# A minibinder for an HPr domain from Lachnospira eligens

The surface covered by the binder was a patch of helices and adjoining loops on an HPr domain-containing protein from Lachnospira eligens. It combined leucine, isoleucine and phenylalanine side chains with serines and a few charged groups. The binder was a helical miniprotein of 71 residues.

Target sequence: MKKGGNHMEVAINNIDKVRKFVDIVSRFDCDIDLVSGHTMVDAKSILGIFSLNIMKPMMMIIHDDEDKAQIIRNSLKAFAA

Starting binder: PSEEEIDKKVEMAIDVMEQYPEEADELADILFDAIVKTLGITDEEEIKYLRKVFRNIAKIIKAQAEAEAQQ

Folding the sequences together gives this model.
Amino acid sequence: MKKGGNHMEVAINNIDKVRKFVDIVSRFDCDIDLVSGHTMVDAKSILGIFSLNIMKPMMMIIHDDEDKAQIIRNSLKAFAA
Amino acid sequence: PSEEEIDKKVEMAIDVMEQYPEEADELADILFDAIVKTLGITDEEEIKYLRKVFRNIAKIIKAQAEAEAQQ
Repeated sequence: MKKGGNHMEVAINNIDKVRKFVDIVSRFDCDIDLVSGHTMVDAKSILGIFSLNIMKPMMMIIHDDEDKAQIIRNSLKAFAA
Repeated sequence: PSEEEIDKKVEMAIDVMEQYPEEADELADILFDAIVKTLGITDEEEIKYLRKVFRNIAKIIKAQAEAEAQQ
């Protein structure tokens, strides 16, 4: 297994997953975004997430250094697509 | 209003719609209107965005309830 970058593909394809995902990402101080197609939203925003098609995997982008990004990815491994 | 205030209202709306999933479309419109009025949201683009969010949520709730009922 290779080390990951500052991004991770996630599946948050129901309301419970969205709630749990936001709970976890909100614990981290850095900016975290979700990308779906050409749209980017704040991963900590319930409004932003539900404006997207949550039935498709999305790319999470972590705006922090590699060490913090690895901690964040590990915290969210249950949502790996 | 702050994003946190809006998110809190959206969470409350989800809780209501999940209790009455067969009425989720109607509840989404009712709760959307109430929230816009309560928070004093007047920007037309923000209103369109929030309405879309509520309708997306209602669609998901109905789909989840339908799937559960067919088991």

All structures and outcomes here were computed, and none was tested by experiment. Each mutant was made from the best design so far, called the reference, and compared with it. The first reference was the starting binder, which could not be placed on the target with confidence.

## The middle of binder helix 3

The first mutation, V53A, was predicted to be neutral as far as binding went. It trimmed a branched side chain in the binder's helix 3 to a methyl group. The mutant did settle into a defined position, with A53 against the target's F50, but that brought no overall advantage, and the reference was unchanged.

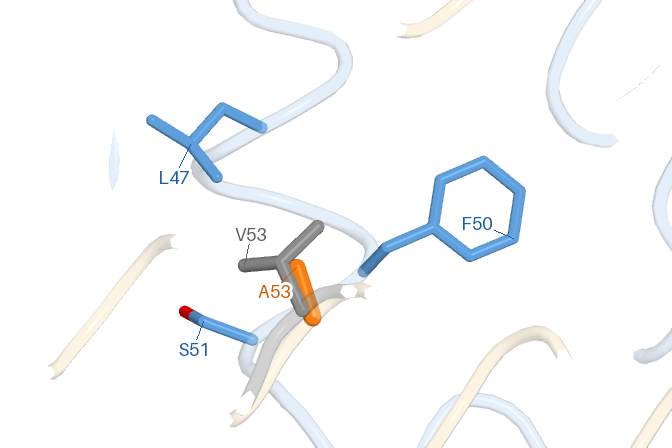
V53A beside target residues L47, F50 and S51, with the old side chain in gray, the new one in orange and the target's residues in blue. In every panel, a dashed line is a polar contact in that particular model; some don't hold up in repeat predictions, and the text doesn't count them.

In the calculations, V53L appeared to compromise binding. Leucine kept the position hydrophobic while reaching farther from the helix. Neither this mutant nor the reference had a reliable placement, so no particular contact could be blamed. Valine was retained.

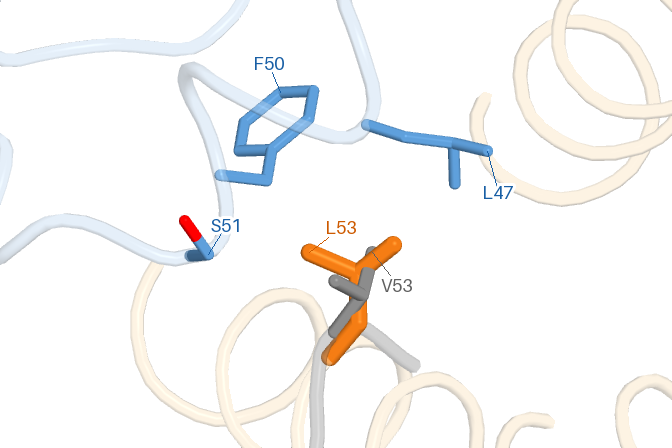
V53L with target residues L47, F50 and S51.

The N56D mutant was predicted to associate with the target about as readily as the reference. One turn along helix 3, it exchanged an amide for a negatively charged group of similar shape. The binder's position remained uncertain, and the mutation was set aside.

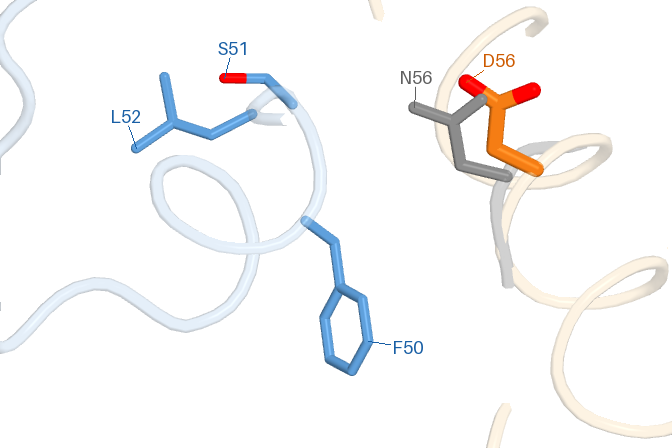
N56D with target residues F50, S51 and L52.

The modelled grip of the V53K mutant was looser than that of the reference. It too lacked a dependable binding geometry. Lysine and leucine differ in charge but are both longer than valine, which tentatively suggested a shortage of room at position 53. The reference again stood.

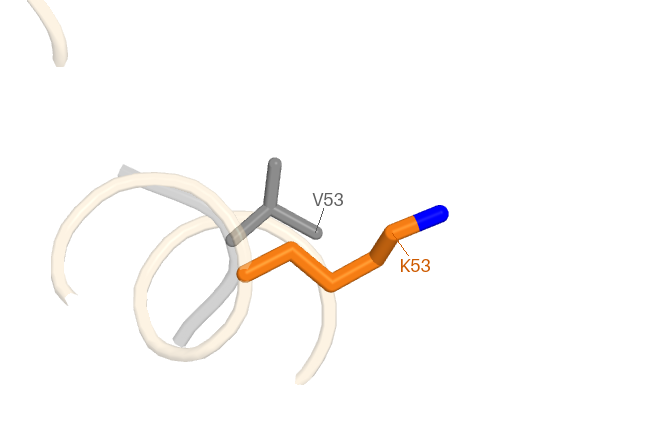
V53K, with the old binder laid onto the new pose and no target residue near enough to be drawn.

The likely effect of Y49M, according to the models, was stronger binding. With tyrosine at this helix 3 position the complex had been poorly defined, whereas with methionine it was well defined and M49 lay against the target's L47. A flexible, nonpolar chain can adapt to a neighboring leucine more easily than a rigid ring can, which may account for the gain. This mutant became the reference.

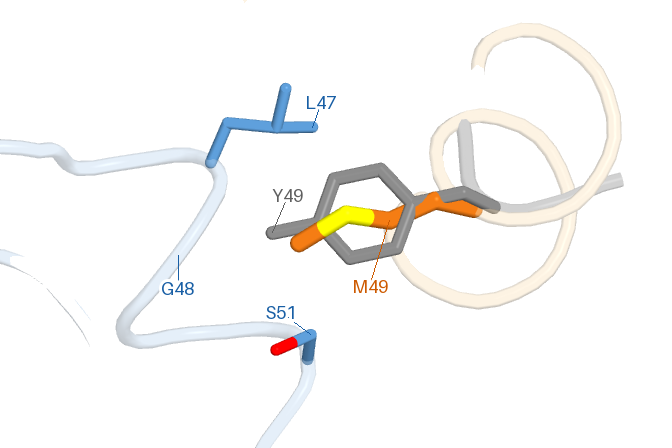
Y49M with target residues L47, G48 and S51.

## Binder helix 3 along the target's I15 and F50

For the I61Y mutant, binding was expected to be far weaker than for the reference. The binder's I61 had rested on the target's I15, pairing one aliphatic side chain with another. With tyrosine there, the binder could no longer be placed reliably. The large ring and its hydroxyl probably did not fit the space that isoleucine had filled, and I61 was kept.

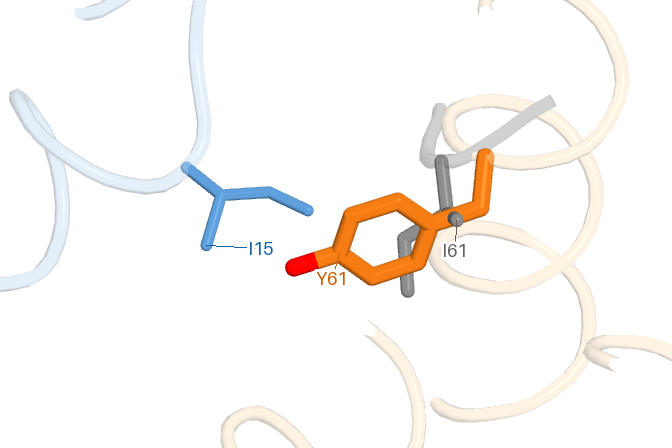
I61Y with target residue I15.

Next door, I60F was predicted to be detrimental to binding. The binder's I60 had nestled among the target's I15, F50 and I54, and the phenylalanine mutant lost its defined position. Because both residues are hydrophobic, size or shape was the more plausible cause. The mutation was dropped.

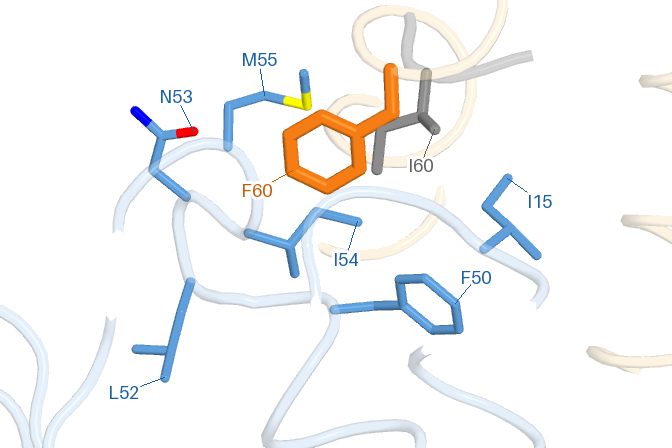
I60F with nearby target residues, including I15, F50 and I54.

The V53Y mutation appeared to compromise modelled binding severely. In the reference, the binder's V53 was in contact with the target's L47, F50 and S51. Tyrosine left no trustworthy arrangement of the complex and was discarded. Like leucine and lysine, it added bulk, strengthening the inference that this site was cramped.

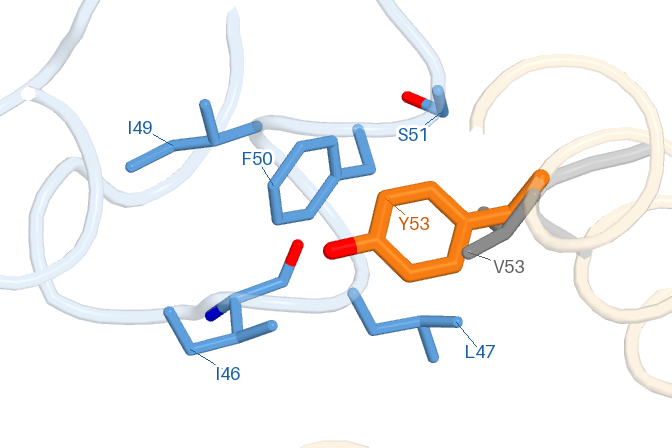
V53Y, laid onto the earlier design's pose, with target residues including L47, F50 and S51.

The Q64L mutant was predicted to associate less readily than the reference. Toward the end of helix 3, the binder's Q64 had formed a hydrogen bond to the backbone of the target's I15. A leucine side chain cannot make such a bond, and the mutant's placement became uncertain. The position seemed to need a polar group, so the mutation was not kept.

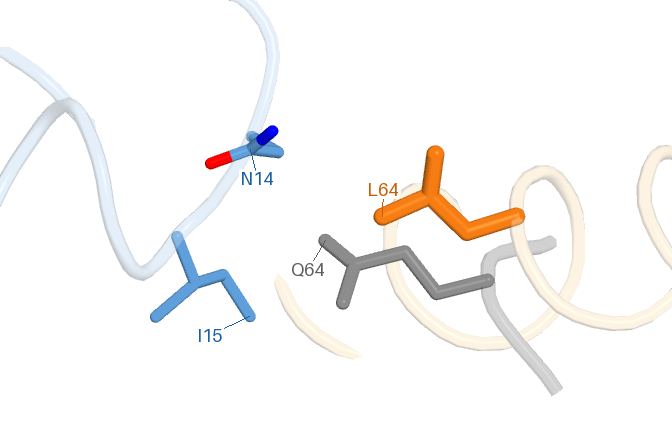
Q64L with target residues N14 and I15.

The computed grip of the Q64E mutant was tighter than that of the reference. Glutamate made a hydrogen bond to the backbone of the target's I15, just as glutamine had, so the contacts alone did not explain the difference. One possibility was that a carboxylate made the better partner, since I15 lies at the start of a helix, where exposed backbone NH groups favor negative charge. The new reference carried Y49M and Q64E.

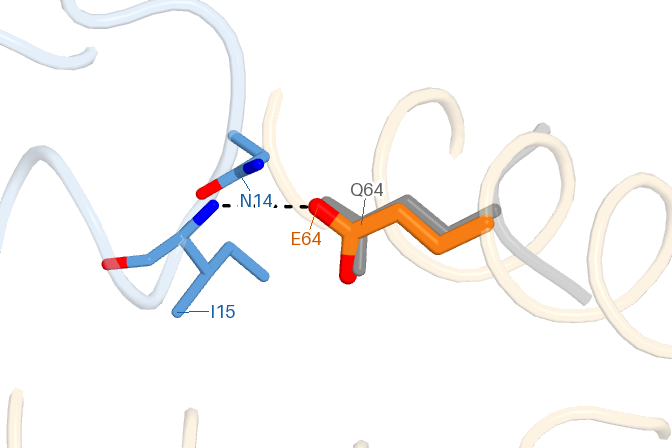
Q64E with target residues N14 and I15.

When V53A was made again in this background, its predicted effect was much stronger binding. Valine had touched the target's L47, F50 and S51, while alanine touched only F50, but contacts appeared elsewhere. The binder's L50 met the target's L47, its K52 met the target's S51, and its E11, in helix 1, formed a salt bridge with the target's R19.

The smaller side chain probably let the binder seat itself more closely, consistent with the poorer results for every larger residue tried here. The same mutation had been neutral in the starting binder, so its benefit evidently depended on Y49M, Q64E or both. V53A was carried forward into the reference.

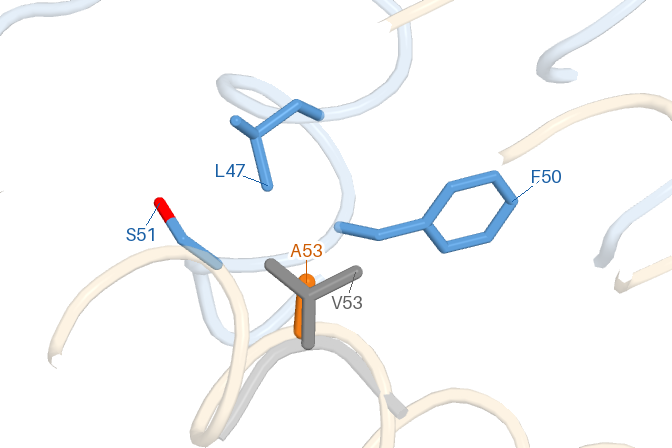
V53A in the binder carrying Y49M and Q64E, with target residues L47, F50 and S51.

## Binder helix 1 and the neighboring contacts of helix 3

For the E18Q mutant, binding was expected to be stronger than for the reference. In helix 1, the binder's E18 had formed a salt bridge with the target's R19, whereas glutamine only grazed R19 and I15. Meanwhile the backbone of the binder's E11 gained a hydrogen bond to R19. With acidic E11 and D15 also nearby on the binder, the charge at position 18 may have been surplus, and removing it may have let the arginine settle in a better position. This mutant became the reference.

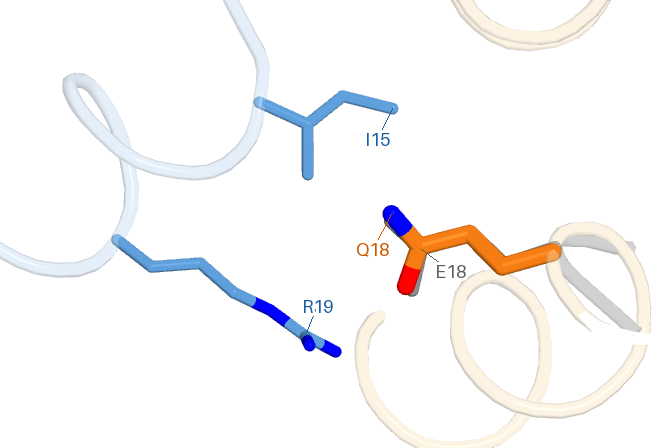
E18Q with target residues I15 and R19.

In helix 3, K52R was predicted to be neutral for binding. The binder's lysine had leaned on the target's S51. Arginine preserved that contact and added a hydrogen bond to the serine's backbone. The bond gave no net benefit, perhaps because it merely replaced one with water, and lysine stayed.

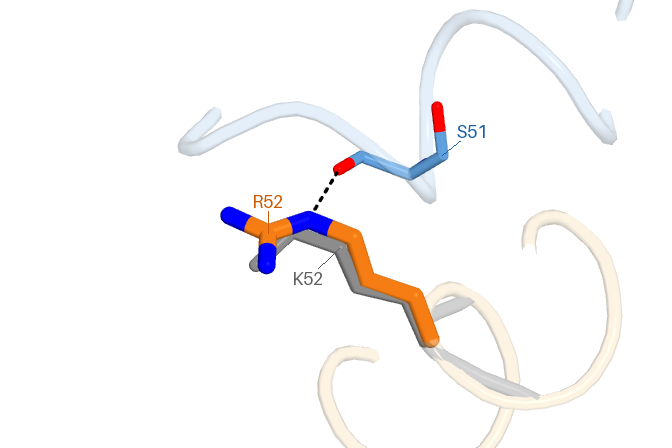
K52R with target residue S51.

In the calculations, E11F appeared to weaken binding greatly. The binder's E11 had lain against the target's I46 and engaged R19 through both a salt bridge and a backbone hydrogen bond. Phenylalanine made neither polar interaction, pressing instead on the target's R19, I46 and F50. Either the lost salt bridge or the intruding ring might have been responsible. The mutation was rejected.

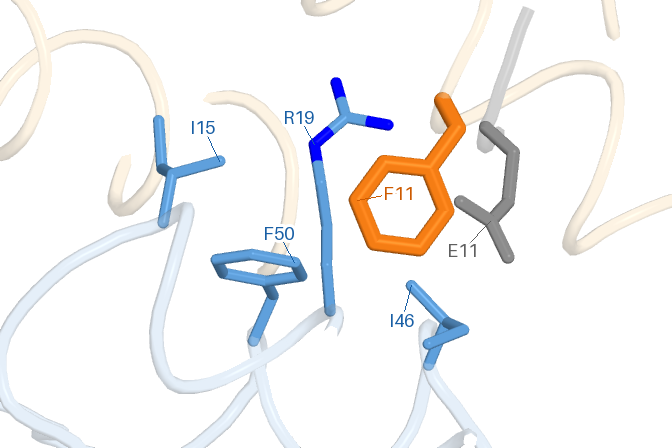
E11F with target residues I15, R19, I46 and F50.

The E11S mutant was predicted to associate about as readily as the reference, which remained in place. Serine gave up the salt bridge and the contact with the target's I46 but kept the backbone hydrogen bond to R19. The salt bridge therefore seemed dispensable, and the damage from phenylalanine more probably came from a bulky ring disturbing the surroundings of R19.

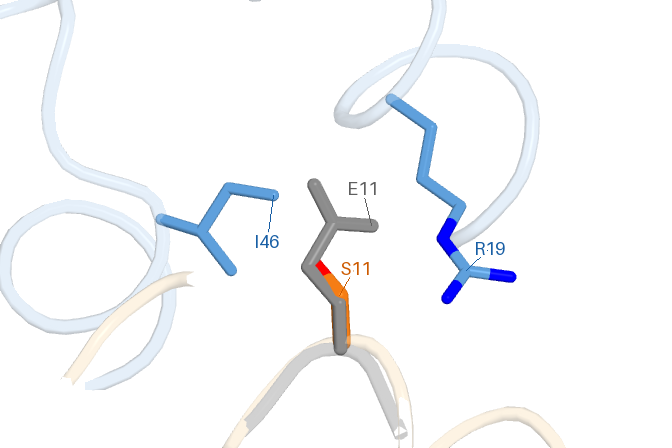
E11S with target residues R19 and I46.

The modelled grip of the I60L mutant was neither tighter nor looser than before. Leucine sat among the target's I15, F50 and I54, as isoleucine had, suggesting that this site accepted an aliphatic residue of the same volume more readily than phenylalanine. Elsewhere, the binder's E11 lost its backbone hydrogen bond to the target's R19, and the binder's I14 lost contact with the target's I15, without evident cost. Isoleucine was retained.

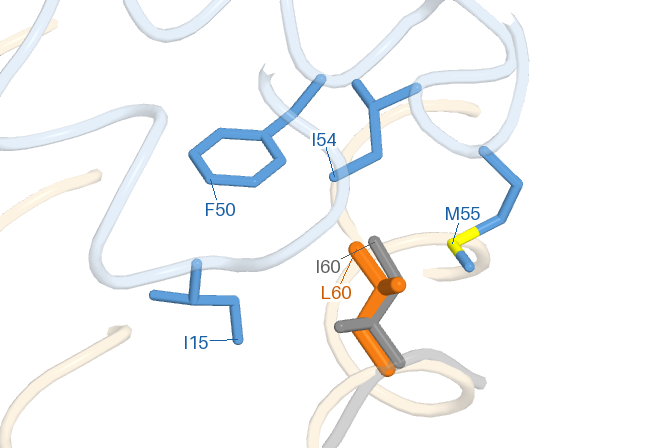
I60L with target residues I15, F50, I54 and M55.

## The whole interface

The best design carried E18Q, Y49M, V53A and Q64E. It had a well-defined interface and was predicted to bind far better than the starting binder.

Final binder: PSEEEIDKKVEMAIDVMQQYPEEADELADILFDAIVKTLGITDEEEIKMLRKAFRNIAKIIKAEAEAEAQQ

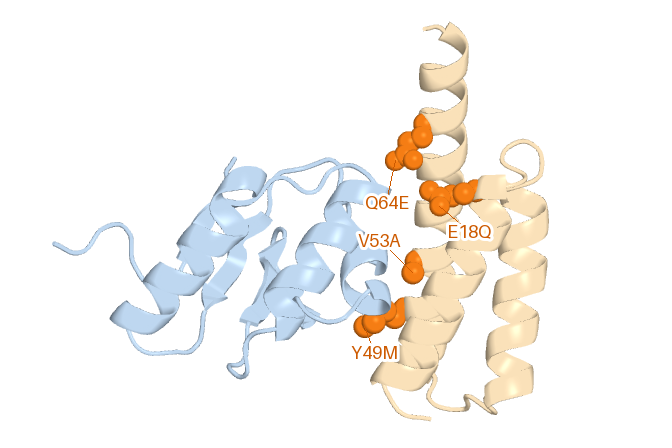
The final complex, with the target in pale blue, the binder in pale orange and the side chains that differ from the start as orange spheres.

The predictions favored close, largely aliphatic packing over the target's I15, L47, F50 and I54. On the binder, M49 and L50 covered L47, A53 and I57 met F50, and I14, I60 and I61 gathered around I15. Position 49 did better with methionine than tyrosine, position 53 did best with alanine, and position 60 accepted isoleucine or leucine.

Polar groups bordered this core. The binder's D7 made hydrogen bonds to the target backbone at I46 and L47, N56 did so at F50 and L52, and E64 at I15, where glutamate was the preferred partner. The target's R19 paired with the binder's E11 and D15, although serine served equally well at position 11 and neutral glutamine was favored at 18. The binder's E3 remained near the target's like-charged D42, a possible liability that went untested.

The predictions argued against aromatic rings at binder positions 11, 53, 60 and 61, against longer side chains at 53, and against a nonpolar residue at 64. They favored side chains sized to let the helices sit snugly on the target, even when that meant giving up an individual contact.